Interviewer: The target is a MaoC-like domain-containing protein from Bacillales: MRHWLGKPVIVYLGEPPYVTLRGVLRKWDAAAGRIVVGHQETGIPIRNIAVIKALAPKERALPPVLHSVGYIMKDRLQFDNAVYFKSAVTVWKGDRLIALNTTLVSHTKGSVTLEDGRTLVKSTHLFVVRSLRG

The starting nanobody, numbered sequentially along its chain, is: EVQLVESGGGLVQPGGSLRLSCAASGFSFSNSDIIGWVRRAPGKGEELVAYIRLSSGFTDYADSVKGRFTISADISKNTAYLQMNSLRVEDTAVYYCAKFTMGKTHVHYHWGQGTLVTVSS

Predicted starting complex, target first:
Amino acid sequence: MRHWLGKPVIVYLGEPPYVTLRGVLRKWDAAAGRIVVGHQETGIPIRNIAVIKALAPKERALPPVLHSVGYIMKDRLQFDNAVYFKSAVTVWKGDRLIALNTTLVSHTKGSVTLEDGRTLVKSTHLFVVRSLRG
Amino acid sequence: EVQLVESGGGLVQPGGSLRLSCAASGFSFSNSDIIGWVRRAPGKGEELVAYIRLSSGFTDYADSVKGRFTISADISKNTAYLQMNSLRVEDTAVYYCAKFTMGKTHVHYHWGQGTLVTVSS
């Protein structure tokens, strides 16, 4: 794993069907028990990693996925993980799209703070992430 | 297989107009669908340009395109449109049609392959 520092990787999380993350391996943080991946500097707990693989250098930029599924976030773990991993989250309020592919900075029992500084109420908004566990 | 197929991209001068189309293949649009246009310029992330909620006809736009772009849909033809007027160089991007179908626990995303819009003298 450490010999991939500075190289693009794909990280498979949890159990099948795997959630994947792609990006440059920026740091192996043994003291924190995590790795840091991508230009967003996403931290990934080592205990959550099922598989990590090197990518070819040309695979650093990915096109949009033609067909995918998002998961409506309900559990505290999903919000914890989305904050920790800097996951791409899409936010809805009723019929209105509030944010596309934003990042969560923090959350409380009843609220979520977005990277743009807005604090939104969990009970009136839907938060959609592309990874089952956040 | 479900597909969204974009068309209408091309090269246009600043101040010009283009009309993008997004046709559904292998399925029909439904009232629970939200159809949007997302663009990706070189070196930039994704930007939602416009969307329409088919159940209500509600539309919204990015501030960068308000007053210049108009989204519409014809459900009977399974097609959504983006009318782009007063085009600027900064509108140069690959434009993707996207469909969002809201479920109780999941959201299904369908994306087209993209159509290139180049605004240049």

Designer: All structures and binding effects here are computed predictions, not experimental findings.

Interviewer: The first trial is I34V. True or false: the binder no longer binds as well as the starting design.

Designer: False; it is predicted to bind about as well. Valine is one carbon smaller than isoleucine, yet this CDR1 residue still rests against target W92. Elsewhere, binder D60 gains a salt bridge to target R96, and binder Y109 loses contact with target V69. The start remains the running best.

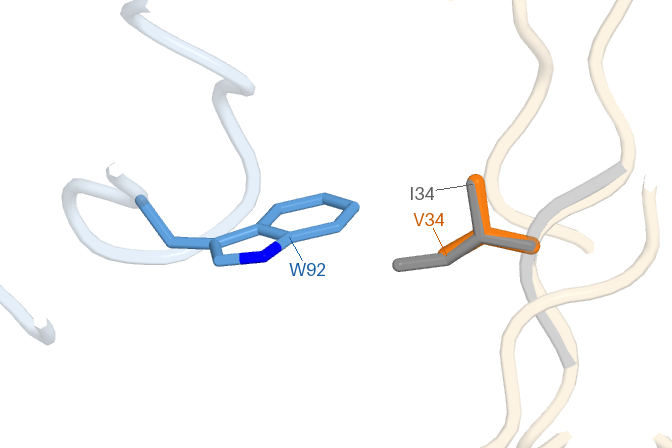
I34V beside target W92, with the old side chain gray, the new one orange and the target blue. Only one of the repeated predictions is pictured each time, with dashes for its possible hydrogen bonds; the description keeps to bonds found in a majority of the models.

Interviewer: Where does Y109F stand relative to the running best?

Designer: Level in predicted binding, so it isn't kept. This CDR3 residue retains its backbone hydrogen bond with target S68, while its packing shifts from target S68 and V69 to V69, G70 and V128. The tyrosine hydroxyl appears dispensable.

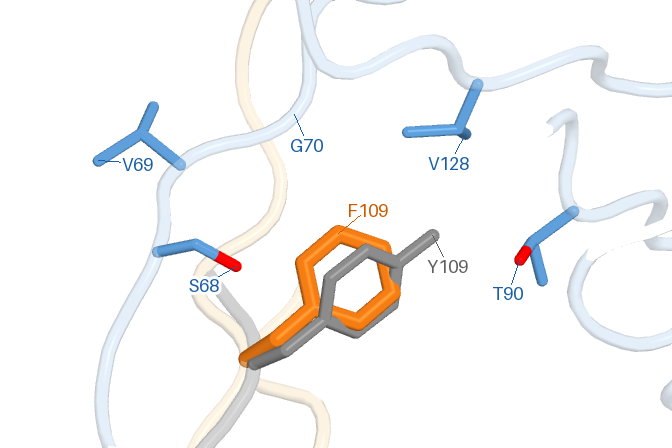
Y109F with target S68, V69, G70 and V128.

Interviewer: Is H110N likely to strengthen binding?

Designer: No, it is predicted to be neutral, and histidine stays. In CDR3, H110 lies against target H67, whereas the smaller asparagine finds no lasting partner. Binder L48 also loses contact with target L100. The histidine's packing seems to contribute little.

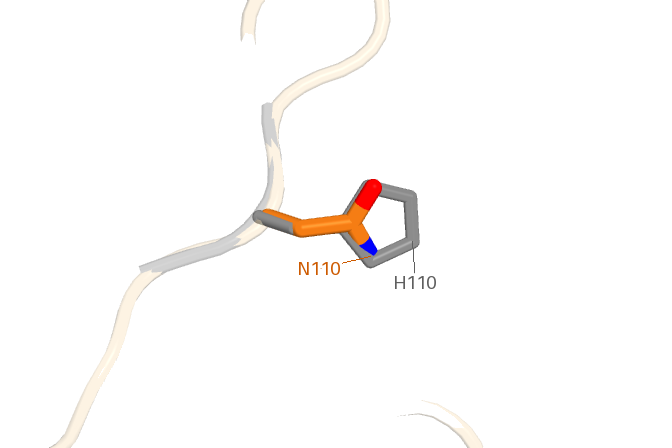
H110N, with no target residue near enough to show.

Interviewer: What's the verdict on H106F?

Designer: Unfavorable, with weaker predicted binding, so it is dropped. This CDR3 histidine sits against target V69 and Y71. The phenylalanine variant can't be placed reliably, leaving its contacts unknown. A larger, wholly nonpolar ring may fit poorly here.

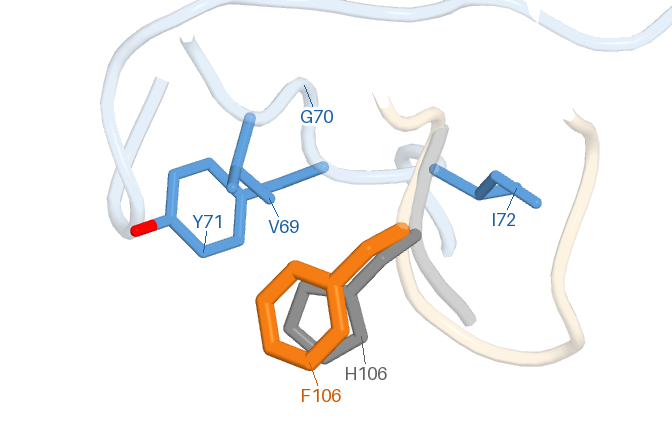
H106F overlaid on the earlier pose, near target V69 and Y71.

Interviewer: Does binding get worse or better with R53N?

Designer: Most likely neither, by the prediction. In CDR2, R53 forms a salt bridge with target D95 and a hydrogen bond to the backbone of target G94. Asparagine instead hydrogen-bonds to D95's side chain and backbone, and binder I34 also reaches D95. The exchange looks even, and the running best stands.

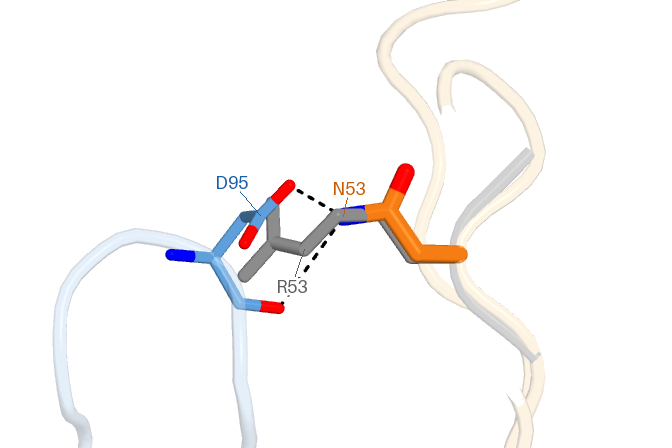
R53N next to target D95.

Interviewer: What outcome would you anticipate for S56R?

Designer: Essentially no change in modelled binding. Serine at this CDR2 position only grazes target D95, and so does arginine. A positive charge near an aspartate doesn't guarantee a salt bridge, and none appears. Serine stays.

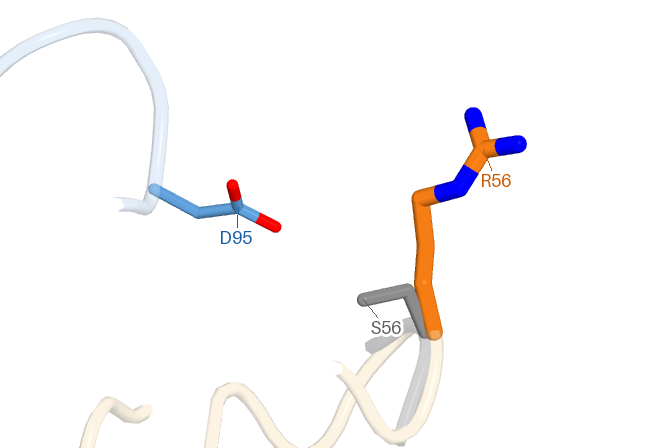
S56R near target D95.

Interviewer: True or false: with K104E, the binder falls short of the running best.

Designer: False; predicted binding is about equal. This CDR3 lysine skims target I72 and K74, and glutamate skims only I72. Binder Y109 also stops packing against target S68. Position 104 is probably too peripheral for a charge reversal to matter, and the replacement isn't kept.

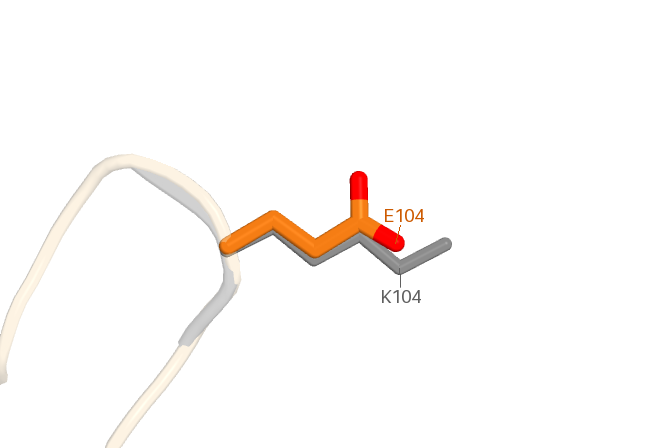
K104E, with no target residue close enough to draw.

Interviewer: Where does H110Y stand against the running best?

Designer: Ahead in predicted binding, and it becomes the running best. Tyrosine lies against target H67 as histidine does, perhaps making better use of that surface with its larger ring. Elsewhere, binder D60 gains a salt bridge to target R96, and binder framework residues V94 and L116 meet target L21, while binder L48 leaves target L100. The benefit may therefore be spread across the interface.

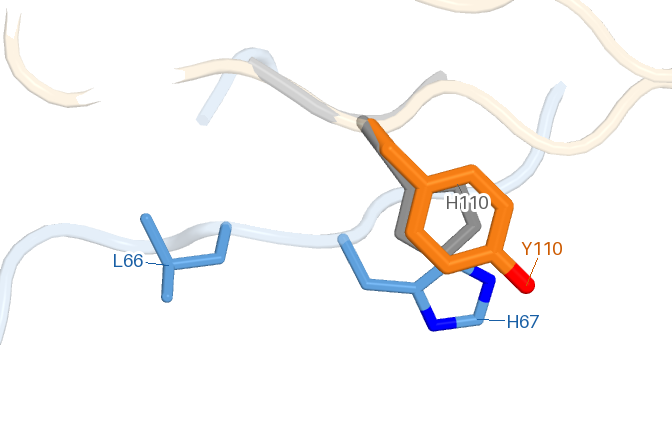
H110Y with target L66 and H67.

Interviewer: On that background, is Y109W likely to strengthen binding?

Designer: No, the prediction is neutral. The backbone hydrogen bond to target S68 survives, as does contact with target R130, while the bigger ring trades target S68 and V69 for T90 and V128. The site seems to accept different aromatic rings about equally. Tyrosine stays.

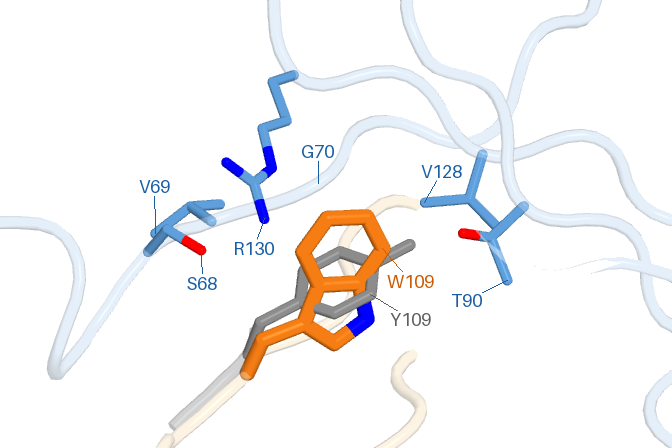
Y109W among target S68, T90, V128 and R130.

Interviewer: What's the verdict on S32G/Y109W?

Designer: Neutral: computed binding is about unchanged, and neither is carried forward. Position 32 in CDR1 has no stable target contact as serine or glycine. W109 keeps the backbone bond to target S68, this time packing against V69, G70 and V128. Binder V2, L4 and Y110 pick up target V65, so added contacts needn't mean a better design.

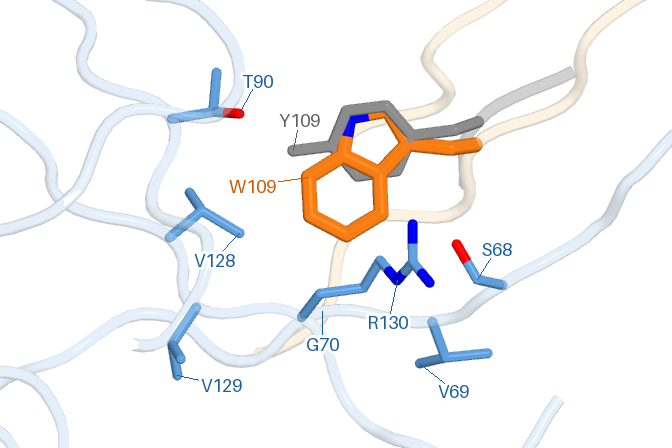
Y109W from the paired replacement, with target S68, V69, G70 and V128.

Interviewer: Does binding get worse or better with V107K/Y109D?

Designer: Far worse, the prediction says, and both are dropped. In the running best, these CDR3 residues pair their backbones with target G70 and S68. V107 also touches target I72 and V128, and Y109 touches target S68, V69 and R130. The variant has no trustworthy bound arrangement. Burying charges on this largely nonpolar patch is probably costly, though neither replacement can be blamed alone.

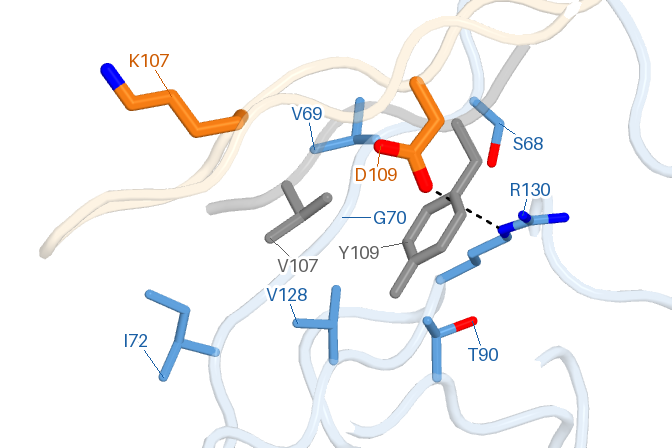
V107K/Y109D with target S68, G70, I72, V128 and R130.

Interviewer: What would you anticipate from F58D/V107E?

Designer: A large decline in predicted binding, so the running best holds. F58 in CDR2 leans on target D95 and R96, and V107 on the hydrophobic target I72 and V128. How the variant sits is uncertain. Aspartate might repel D95, and glutamate might resist burial. Both pairs that put a charge at 107 fare badly, which is suggestive but doesn't isolate that position.

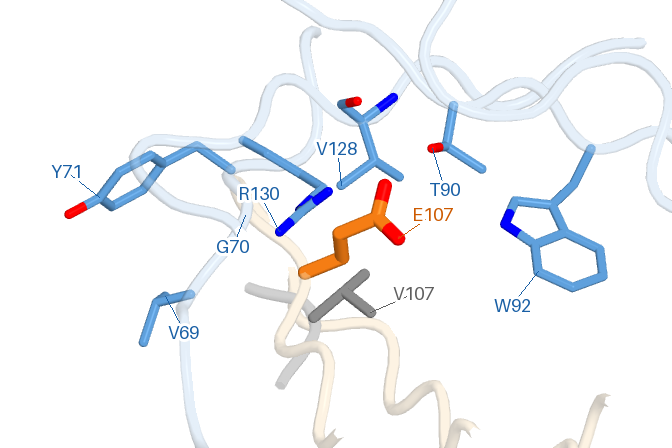
V107E overlaid on the earlier pose, near target G70, W92 and V128.

Interviewer: True or false: with H106I, the binder no longer matches the running best.

Designer: False; it is expected to bind about as well. Isoleucine covers target V69 and Y71 as histidine does, although binder E6 loses a backbone hydrogen bond to target Q40 and binder F58 leaves target R96. A nonpolar residue is thus tolerated, suggesting that phenylalanine's trouble is size or shape. The replacement isn't kept.

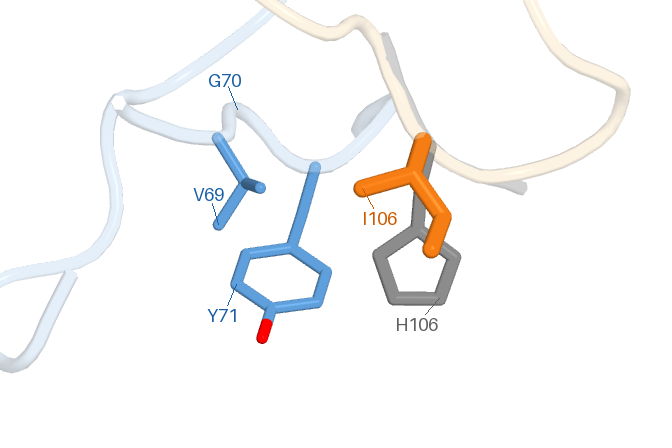
H106I beside target V69, G70 and Y71.

Interviewer: Where does R53Y stand relative to the running best?

Designer: Behind in predicted binding, so it is set aside. Tyrosine can't reproduce arginine's salt bridge with target D95, and no dependable placement shows what it does instead. Since uncharged asparagine is tolerated, the rigid, bulky ring is a likelier cause than lost charge alone.

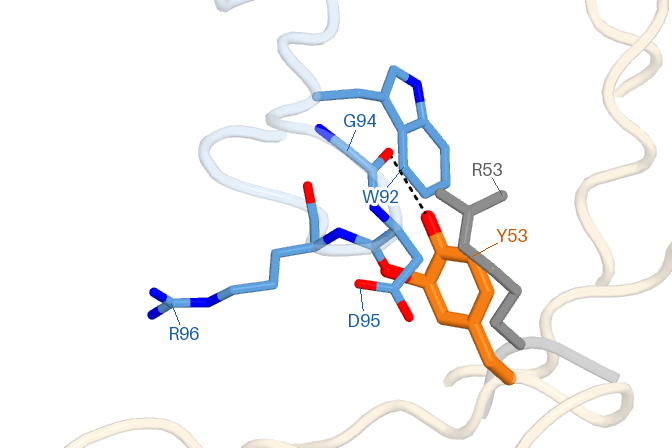
R53Y with target W92, G94, D95 and R96.

Interviewer: Is H108L likely to strengthen binding?

Designer: No, it is predicted to weaken it, and histidine stays. H108 in CDR3 both touches and hydrogen-bonds to target H67. Leucine's side chain can't make that bond, which may explain the decline, though the variant's position on the target is unresolved.

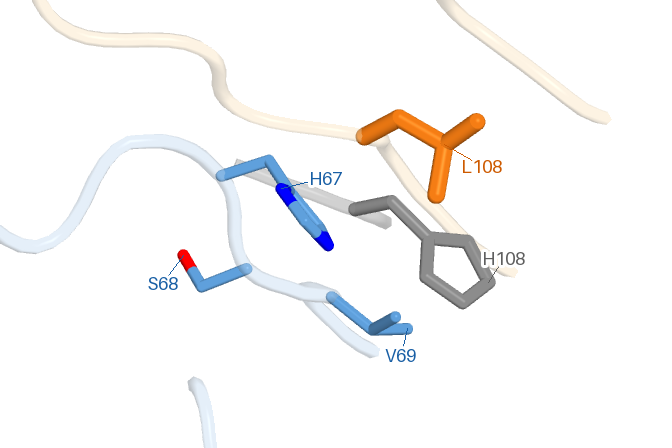
H108L near target H67, S68 and V69.

Interviewer: What's the verdict on R53S?

Designer: Very favorable: predicted binding improves greatly, making this the running best. Serine gives up the salt bridge to target D95 and the bond to target G94, but hydrogen-bonds to D95 and stays against it. Binder I34 gains contact with D95 while binder F58 loses it. Binder D60 and Y109 also part from target R96 and V69, respectively. A small polar side chain may let this region settle more comfortably. Still, asparagine bonds to D95 without a benefit in the starting design, so the contacts don't fully explain the gain.

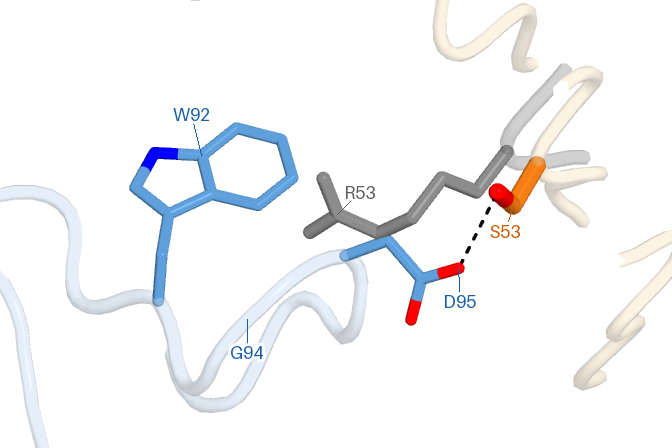
R53S with target W92, G94 and D95.

Interviewer: Does binding get worse or better with I34V/H106N?

Designer: Better, according to the prediction, and both are carried forward. V34 keeps target W92 but lets go of D95, while N106 keeps target V69 but lets go of Y71. In the binder framework, Q3 meets target V65, V38 meets target L100, and E46 hydrogen-bonds to target N101. Binder V107 loses target I72. Smaller side chains may allow a better overall fit. I34V alone is neutral, but on a different background, so neither replacement gets sole credit.

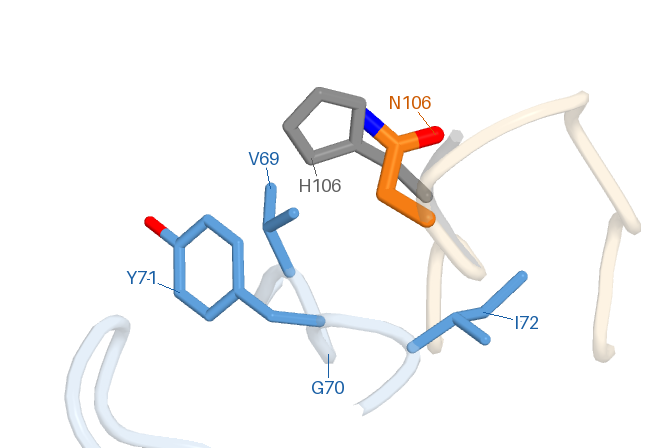
H106N beside target V69, G70, Y71 and I72.

Interviewer: What outcome would you anticipate for F58R?

Designer: Essentially no change in predicted binding, so phenylalanine stays. Both side chains lie against target R96. Arginine adds a salt bridge with target D95 but also brings its positive charge close to R96, and the attraction and repulsion may cancel.

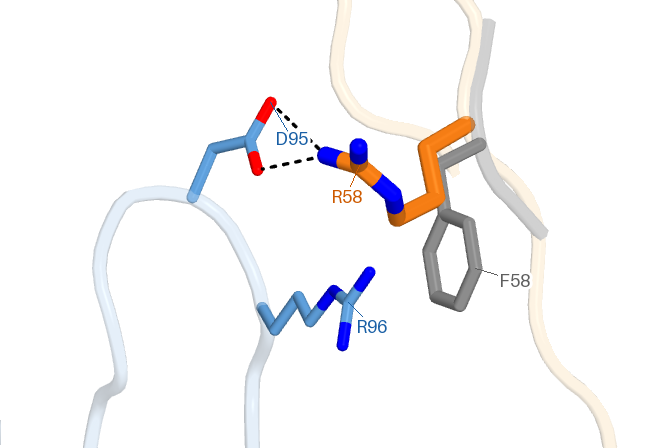
F58R next to target D95 and R96.

Interviewer: Which variant ranks highest overall?

Designer: The one carrying I34V/R53S/H106N/H110Y. It is predicted to bind far better than the start, with moderate confidence in the modelled interface. Its sequence is: EVQLVESGGGLVQPGGSLRLSCAASGFSFSNSDVIGWVRRAPGKGEELVAYISLSSGFTDYADSVKGRFTISADISKNTAYLQMNSLRVEDTAVYYCAKFTMGKTNVHYYWGQGTLVTVSS

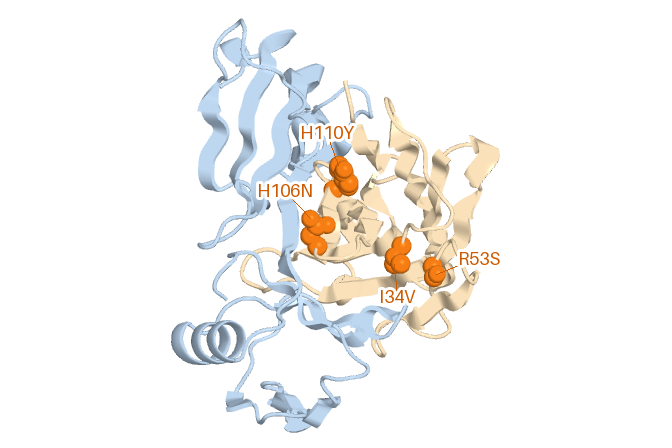
The final complex, with the target pale blue, the binder pale orange and the I34V/R53S/H106N/H110Y side chains as orange spheres.

Interviewer: So what does this target want from a binder?

Designer: The predictions favor a CDR3 that runs alongside a target strand, with binder T105, V107, Y109 and W111 pairing backbone to backbone with target I72, G70, S68 and L66. Along that stretch, they favor hydrophobic valine at 107 against target V128, a hydrogen-bonding histidine at 108 and tyrosine at 110 against target H67. Position 109 accepts phenylalanine, tyrosine or tryptophan, while 106 suits a modestly sized side chain.

On the other main patch, they favor nonpolar packing: binder V34, F100 and M102 on target W92, and binder V38, L48 and Y51 around target L97 and L100. Target D95 is best met by a small hydrogen-bond donor, serine at binder position 53, joined by S55 and S56. Binder framework residues V94 and L116 add contact with target L21, although no trial varies them.

The predictions argue against a bulky ring at binder position 53 or 106, leucine at 108, and the charged pairs at 107 and 109 or 58 and 107. They also give no reward for adding arginine near target D95, even when a salt bridge forms.